# Nanobody design against a DUF721 domain-containing protein

Target, a DUF721 domain-containing protein from a Patescibacteria bacterium: MLDIKTLLEKTIKKHGFNKKIAEKKVKEVFSQVVEQLFDKGLAYRVKPMNIKEGYLTVASLSDSSIEQIKIKEAKIISKINQELGEDIVKNIKYLS

Starting nanobody, numbered sequentially along the chain: EVQLVESGGGLVQAGGSLRLSCVASGIISSDGAMAWYRQPPGNERDWVATILYLGTRYADSVKGRFTVSRDNAKNTLYLQMNSLEPEDTATYYCWDAKRDIWGQGTLVTVSS

Modelled complex:
């Protein structure tokens, strides 16, 4: 007999695990897209941190790297969402 | 097949204003990213402004003077250009990031 509390705990655990996997995939795709559109150097200097409510938080080693990303921001977001198959990334937030 | 058509370009004196329009011949993504680029005579195409799902971005050279917006009911992206300078002279292109398509461009000439 399935206990309601046990079922709820399994659902929560599965949801938390799937969220971590999805976030890891978003971050991997971001770095791949930056490398494709620019180069490995820029992909190294701009680090994806997390995604929350459609905002992908990105840390940068330099302000010039942030400005390069902004030039192609629309393309970066479009390519990430195309790879993921849904519109997960809606904006990018920068930490410097 | 979706096509983008820019309009609103022309000759304007420095300090003047123009509003560019980019009309899609089909349904554009209301949530998709779109952008304006410009190509000055004899130069490469430069980024101007982007409208995102959640917000807008501007090149430093146009901040405070240009405003990007869209009207999804009309399938139209706008660029309001104020305080125009001769350095703003260029062919302006709109771009749909999701479909990776460009318009034909509209020429803006700013005289001193």
């Amino acid at each position: 007999m399935l206990d309601i509390k046990t079922l709820l705990e399994k659902t929560i655990k599965k949801h938390g695990f799937n969220k971590k996997i999805a976030e890891k995939k978003v971050k991997e795709v971001f770095s791949q897209v930056v490398e494709q559109l620019f180069d490995k150097g820029l992909a190294y200097r701009v680090k994806p941190m997390n995604i929350k409510e459609g905002y992908l938080t990105v840390a940068s080693l330099s302000d010039s790297s942030i400005e390069q990303i902004k030039i192609k921001e629309a393309k970066i977001i479009s390519k990430i969402n195309q790879e993921l198959g849904e519109d997960i990334v809606k904006n990018i937030k920068y930490l410097s | 097949e979706v096509q983008l058509v820019e309009s609103g370009g022309g000759l304007v004196q420095a300090g003047g204003s123009l509003r560019l329009s980019c009309v899609a011949s089909g349904i554009i993504s209301s949530d998709g990213a779109m952008a304006w680029y410009r190509q000055p005579p004899g130069n490469e195409r430069d980024w101007v402004a982007t409208i995102l799902y959640l917000g807008t971005r501007y090149a430093d050279s146009v901040k405070g003077r240009f405003t990007v917006s869209r009207d999804n009911a009309k399938n139209t992206l706008y660029l309001q250009m104020n305080s125009l300078e001769p350095e703003d002279t260029a062919t302006y292109y709109c771009w749909d990031a999701k479909r990776d398509i460009w318009g034909q461009g509209t020429l803006v000439t700013v005289s001193s």

All structures and outcomes here are computed predictions, untested by experiment.

## 1. R57I

Carrying R57I, the binder is predicted to fall far short of the incumbent, the starting design. In CDR2, Arg57 forms a salt bridge with target Glu73 and hydrogen bonds to target Asn91 and the Ile92 backbone. Isoleucine's side chain can do none of this, which probably explains why no reliable complex emerges.

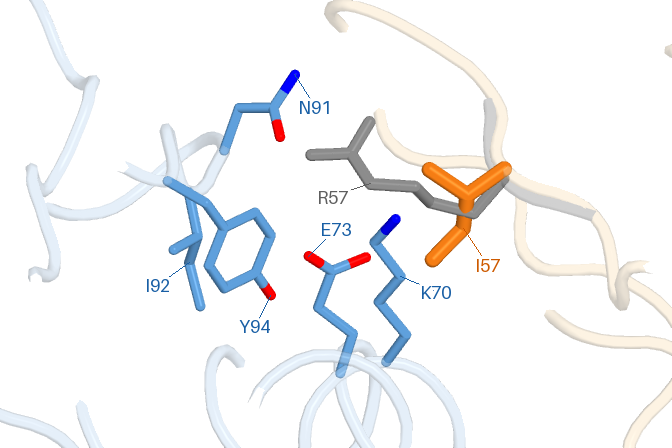
R57I overlaid on the earlier pose, with the old side chain gray, the new one orange, and target residues including Glu73, Asn91 and Ile92 blue. These views use one predicted model apiece and draw its polar contacts as dashes; a bond that most other predictions lack is treated as absent in the text.

## 2. L52V and R99N

L52V with R99N is worth a look: it improves predicted binding and becomes the incumbent. The smaller Val52 keeps leucine's packing against target Ile77 and Asn91, while CDR3 position 99 makes no lasting contact either way. Binder Ser30 and Asp31 take over from Tyr53 at target Asp87, and binder Arg57 gains target Tyr94. Neither mutation can be credited alone.

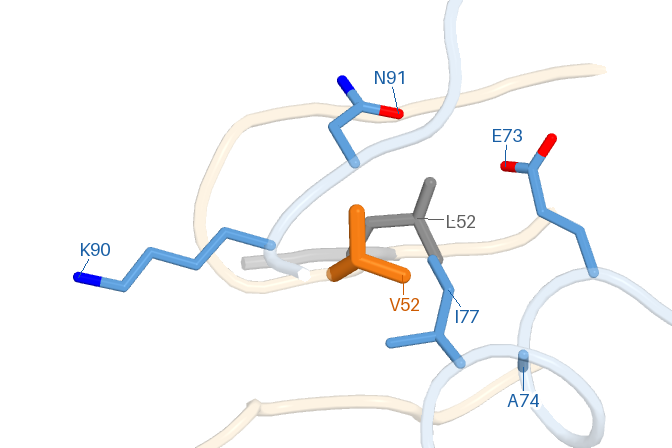
L52V beside target Ile77 and Asn91.

## 3. A33Y and A97V

With A33Y and A97V, the binder is expected to bind far more weakly than the incumbent. Both alanines, in CDR1 and CDR3, rest against Ala74 on a target helix, and the variant finds no dependable pose. Larger side chains may not fit so close to the helix, though either could be responsible.

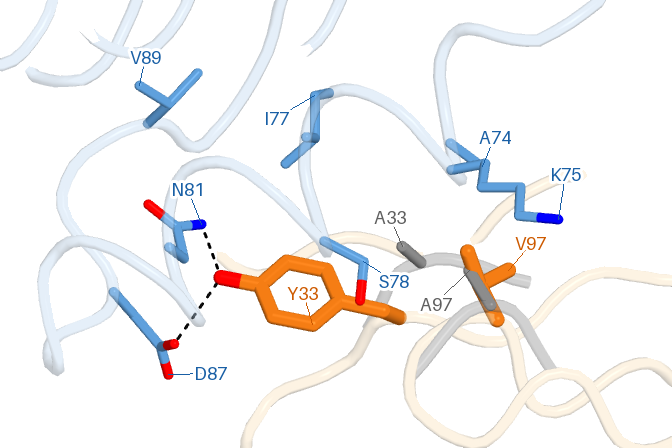
A33Y and A97V near target Ala74, Lys75 and Ser78.

## 4. Y53D, R57K and D100S

The prediction is that Y53D, R57K and D100S greatly weaken binding. No convincing complex forms. The mutations remove a ring lying against target Lys90, the arginine at target Glu73, and a salt bridge to target Lys75. Lysine keeps the charge but has less hydrogen-bonding capacity than arginine, one plausible cause among several.

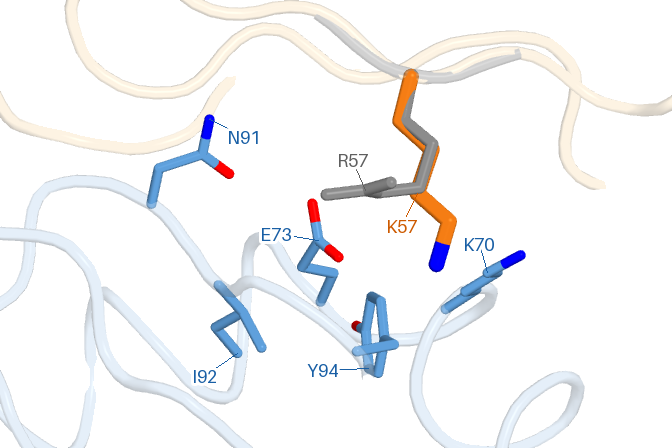
R57K overlaid on the earlier pose, near target Glu73, Asn91 and Ile92.

## 5. L54I

Binding-wise, the L54I variant is predicted to be impaired. Ile54 still packs against target Tyr55 and Lys90, but loses leucine's backbone hydrogen bonds to both, keeping the one to target Asn91. Branching next to the main chain may disturb how CDR2 meets the target's strand edge. Binder Ser30 and Asp31 also let go of target Asp87 as Tyr53 returns to it.

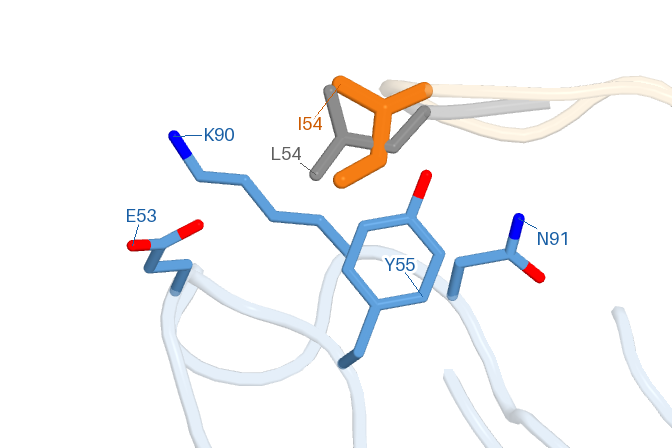
L54I beside target Tyr55, Lys90 and Asn91.

## 6. W95Y

Carrying W95Y, the binder far outperforms the incumbent in predicted binding and replaces it. Trp95 in CDR3 touches target Ala74 and Lys75, whereas tyrosine touches only Lys75. Binder Ala97 regains a backbone hydrogen bond to target Ser78, lost in step 2. The smaller ring may let the loop settle more comfortably against the helix.

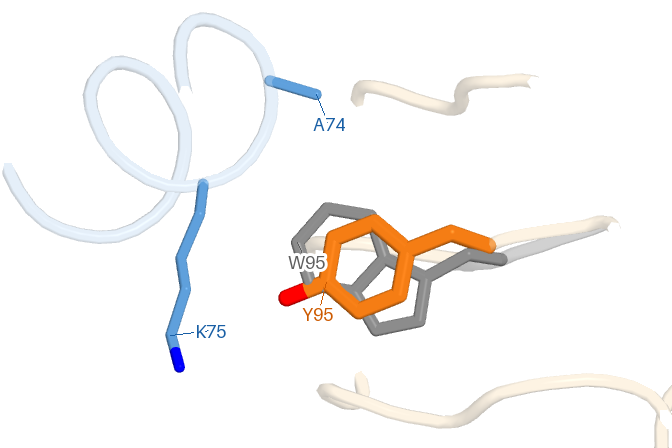
W95Y beside target Ala74 and Lys75.

## 7. A33S, Y53F and K98Y

The combination of A33S, Y53F and K98Y merits a look, as it improves modelled binding and is carried forward. Ser33 stays against target Ala74, and Phe53 against target Lys90. Tyr98 keeps the backbone hydrogen bonds to target Ser78 and Gln82 and adds packing on both. Binder Asp31 gains a hydrogen bond to target Asn81, while Ala97 loses its bond to Ser78. The mutations' separate contributions are unknown.

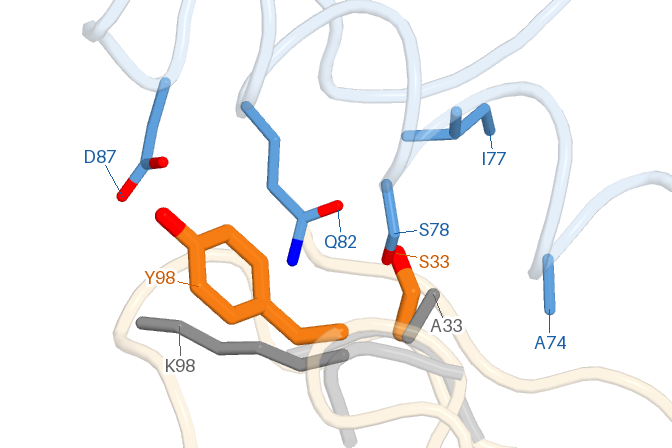
K98Y and A33S near target Ala74, Ser78 and Gln82.

## 8. S33H and Y98V

With S33H and Y98V, predicted binding is far weaker than the incumbent's. The binder has no well-defined placement. Histidine puts a ring beside target Ala74, and valine removes the ring over target Ser78 and Gln82. Crowding at binder position 33 would fit step 3, but is not isolated here.

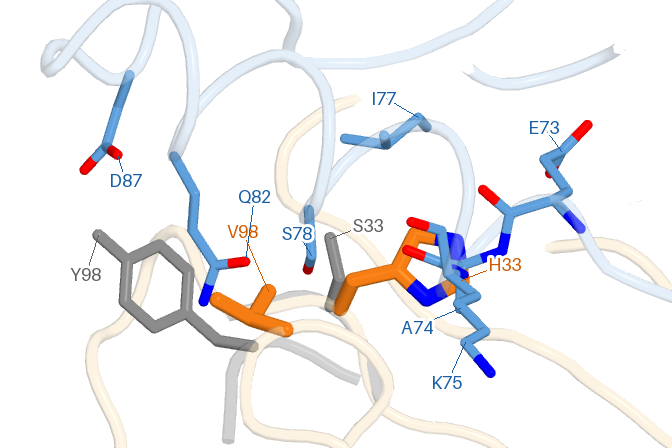
Y98V and S33H overlaid on the earlier pose, near target Ala74, Ser78 and Gln82.

## 9. S30W, D31E and Y98A

S30W, D31E and Y98A are expected to weaken binding sharply. Ser30 and Asp31 hydrogen-bond to target Asp87, and Asp31 also to target Ser78 and Asn81. Neither longer replacement holds a contact. Ala98 keeps its backbone bonds but loses the ring's packing. Detachment of this part of CDR1 may account for the drop.

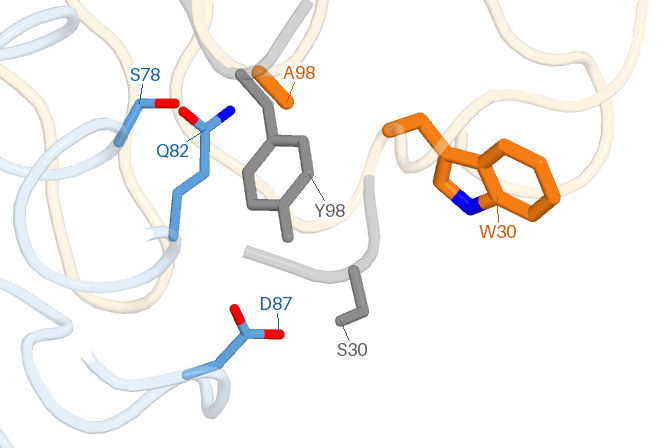
Y98A and S30W near target Ser78, Gln82 and Asp87.

## 10. S33Y and Y98Q

For binding, the S33Y and Y98Q variant is modelled as severely impaired. It docks differently: Tyr33 leaves target Ala74 for target Met49, Ala59, Leu95 and the Ser96 backbone, and Gln98 also lands on Met49. This again suggests that the original site has no room for a ring at binder position 33.

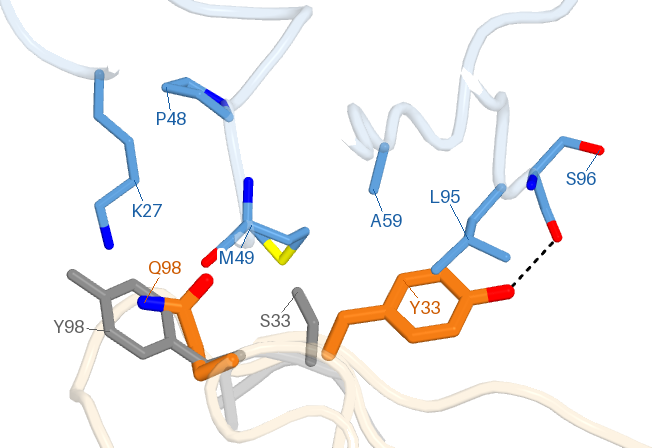
Y98Q and S33Y near target Met49, Ala59 and Leu95, with the old binder overlaid on the new pose.

## 11. S33T and Y98N

Carrying S33T and Y98N, the binder is predicted to underperform the incumbent by a wide margin. Thr33 still touches target Ala74. Asn98 keeps the backbone bonds and trades ring packing for another hydrogen bond to target Ser78, while binder Asp31 loses its bonds to target Ser78 and Asn81. Threonine's extra methyl may crowd the helix, but the contacts do not clearly explain so large a loss.

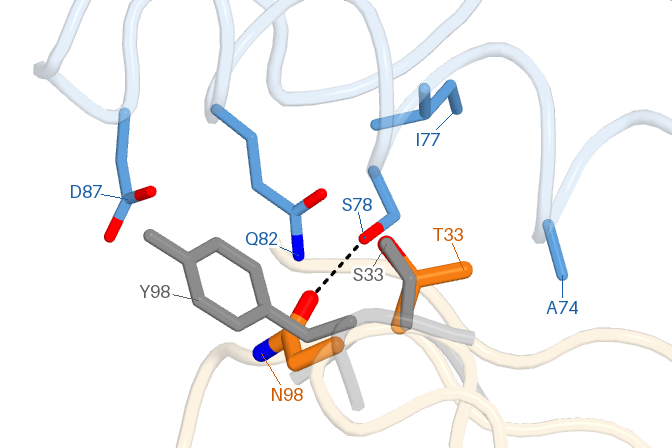
Y98N and S33T near target Ala74, Ser78 and Gln82.

## 12. F53A and Y95M

F53A with Y95M deserves a look, because it improves predicted binding, giving a new incumbent. Ala53 still touches target Lys90, and Met95 still touches target Lys75, so neither contact needs an aromatic ring. Flexible methionine may suit lysine's hydrocarbon stem, but the unchanged contacts do not explain the gain.

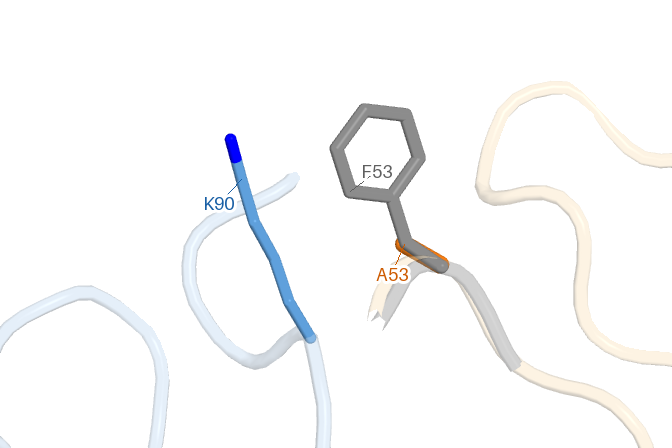
F53A beside target Lys90.

## 13. Y98L and D100F

With Y98L and D100F, the binder is computed to bind much more weakly than the incumbent. Leu98 only grazes target Ser78 and Gln82. Phe100 lies against target Lys75 and Lys79 but gives up aspartate's salt bridge to Lys75. This positively charged patch probably prefers an acidic partner, although the two effects are not separated.

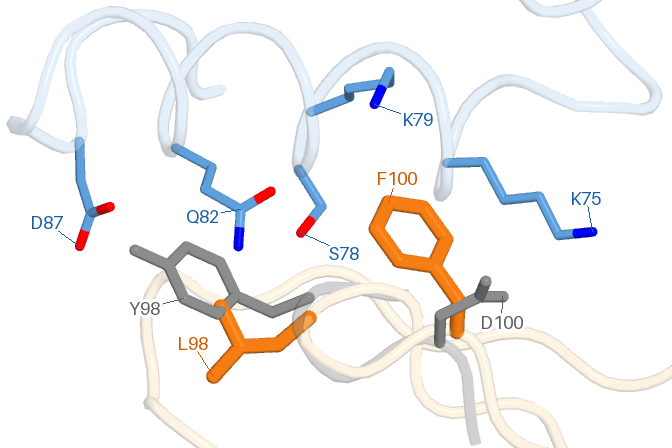
Y98L and D100F near target Lys75, Ser78, Lys79 and Gln82.

## 14. D31Q and A97P

D31Q and A97P are predicted to weaken binding greatly. Gln31 loses aspartate's hydrogen bonds to target Ser78 and Asn81 and scarcely reaches target Asp87. Pro97 extends alanine's contact with target Ala74 to Lys75 and Ser78, but the binder shifts and its Tyr98 stops packing on Ser78. The rigid proline may be pushing CDR3 out of place.

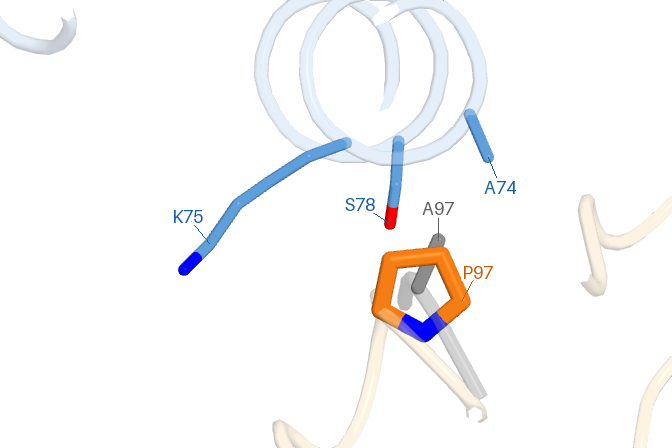
A97P beside target Ala74, Lys75 and Ser78.

## 15. Y98P

Binding-wise, the Y98P variant is predicted to be about unchanged, and the incumbent stays. Pro98 keeps only the backbone hydrogen bond to target Gln82. Binder Asp31 loses its bonds to target Ser78 and Asn81, along with an unfavorable approach to target Asp87. Neither those bonds nor the tyrosine ring appears essential, which suggests that the partner mutations mattered in earlier losses involving position 98. Proline might also compensate by stiffening the loop.

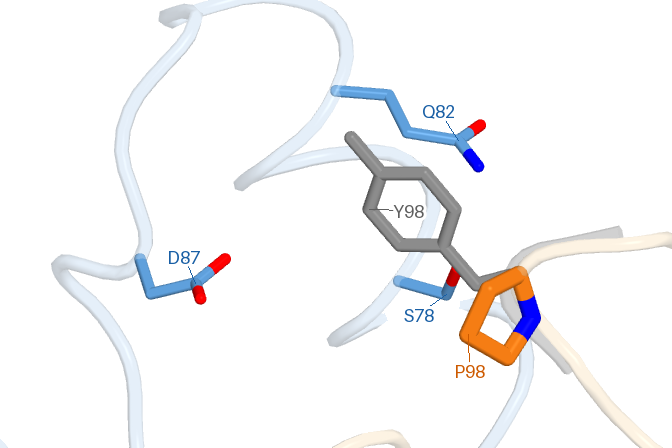
Y98P near target Ser78, Gln82 and Asp87.

## 16. T50S, V52K and G55R

Carrying T50S, V52K and G55R, the binder trails the incumbent badly in predicted binding. No credible complex forms. In CDR2, Thr50 rests on target Ala74, Val52 on target Ile77 and Asn91, and Gly55 just brushes Asn91. Placing lysine against hydrophobic Ile77 is a likely cost, as is adding positive charge near target Lys90.

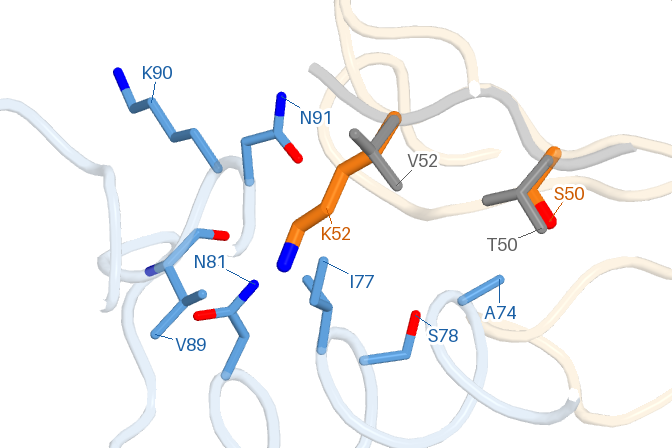
V52K and T50S overlaid on the earlier pose, near target Ala74, Ile77 and Asn91.

## The best design and what the target wants

The best design comes from step 12. It carries A33S, L52V, Y53A, W95M, K98Y and R99N relative to the start, and is predicted to bind far better, with a confidently modelled interface.

Final sequence: EVQLVESGGGLVQAGGSLRLSCVASGIISSDGSMAWYRQPPGNERDWVATIVALGTRYADSVKGRFTVSRDNAKNTLYLQMNSLEPEDTATYYCMDAYNDIWGQGTLVTVSS

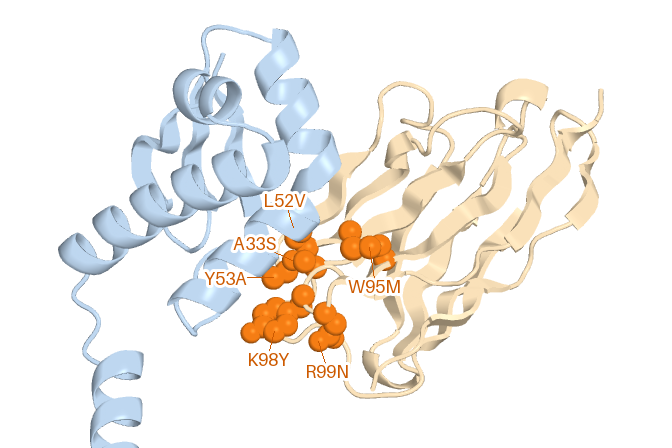
The final complex, with the target pale blue, the binder pale orange, and side chains that differ from the start as orange spheres.

The predictions favor keeping two CDR2 residues, each supported by a single mutation: Arg57, for its polar network with target Glu73, Asn91 and Ile92, and Leu54, for packing and backbone bonding at target Tyr55 and Lys90. Against the target helix, they favor something smaller than tryptophan at binder position 95, with tyrosine or methionine meeting target Lys75. Framework Tyr37 and Trp47 also contact target Ile71, but were never varied.

Combined mutations give weaker evidence for alanine or serine at binder position 33 and alanine at 97, both facing target Ala74. They also support a compact hydrophobic residue at 52 against target Ile77, Asp31 near target Ser78 and Asn81, and Asp100 opposite target Lys75. Binder position 53 needs no ring, and 98 accepts tyrosine or proline, both keeping a backbone bond to target Gln82.

The predictions argue against replacing the binder's Arg57, branching close to the backbone at 54, adding bulk beside target Ala74, or putting charge against target Ile77.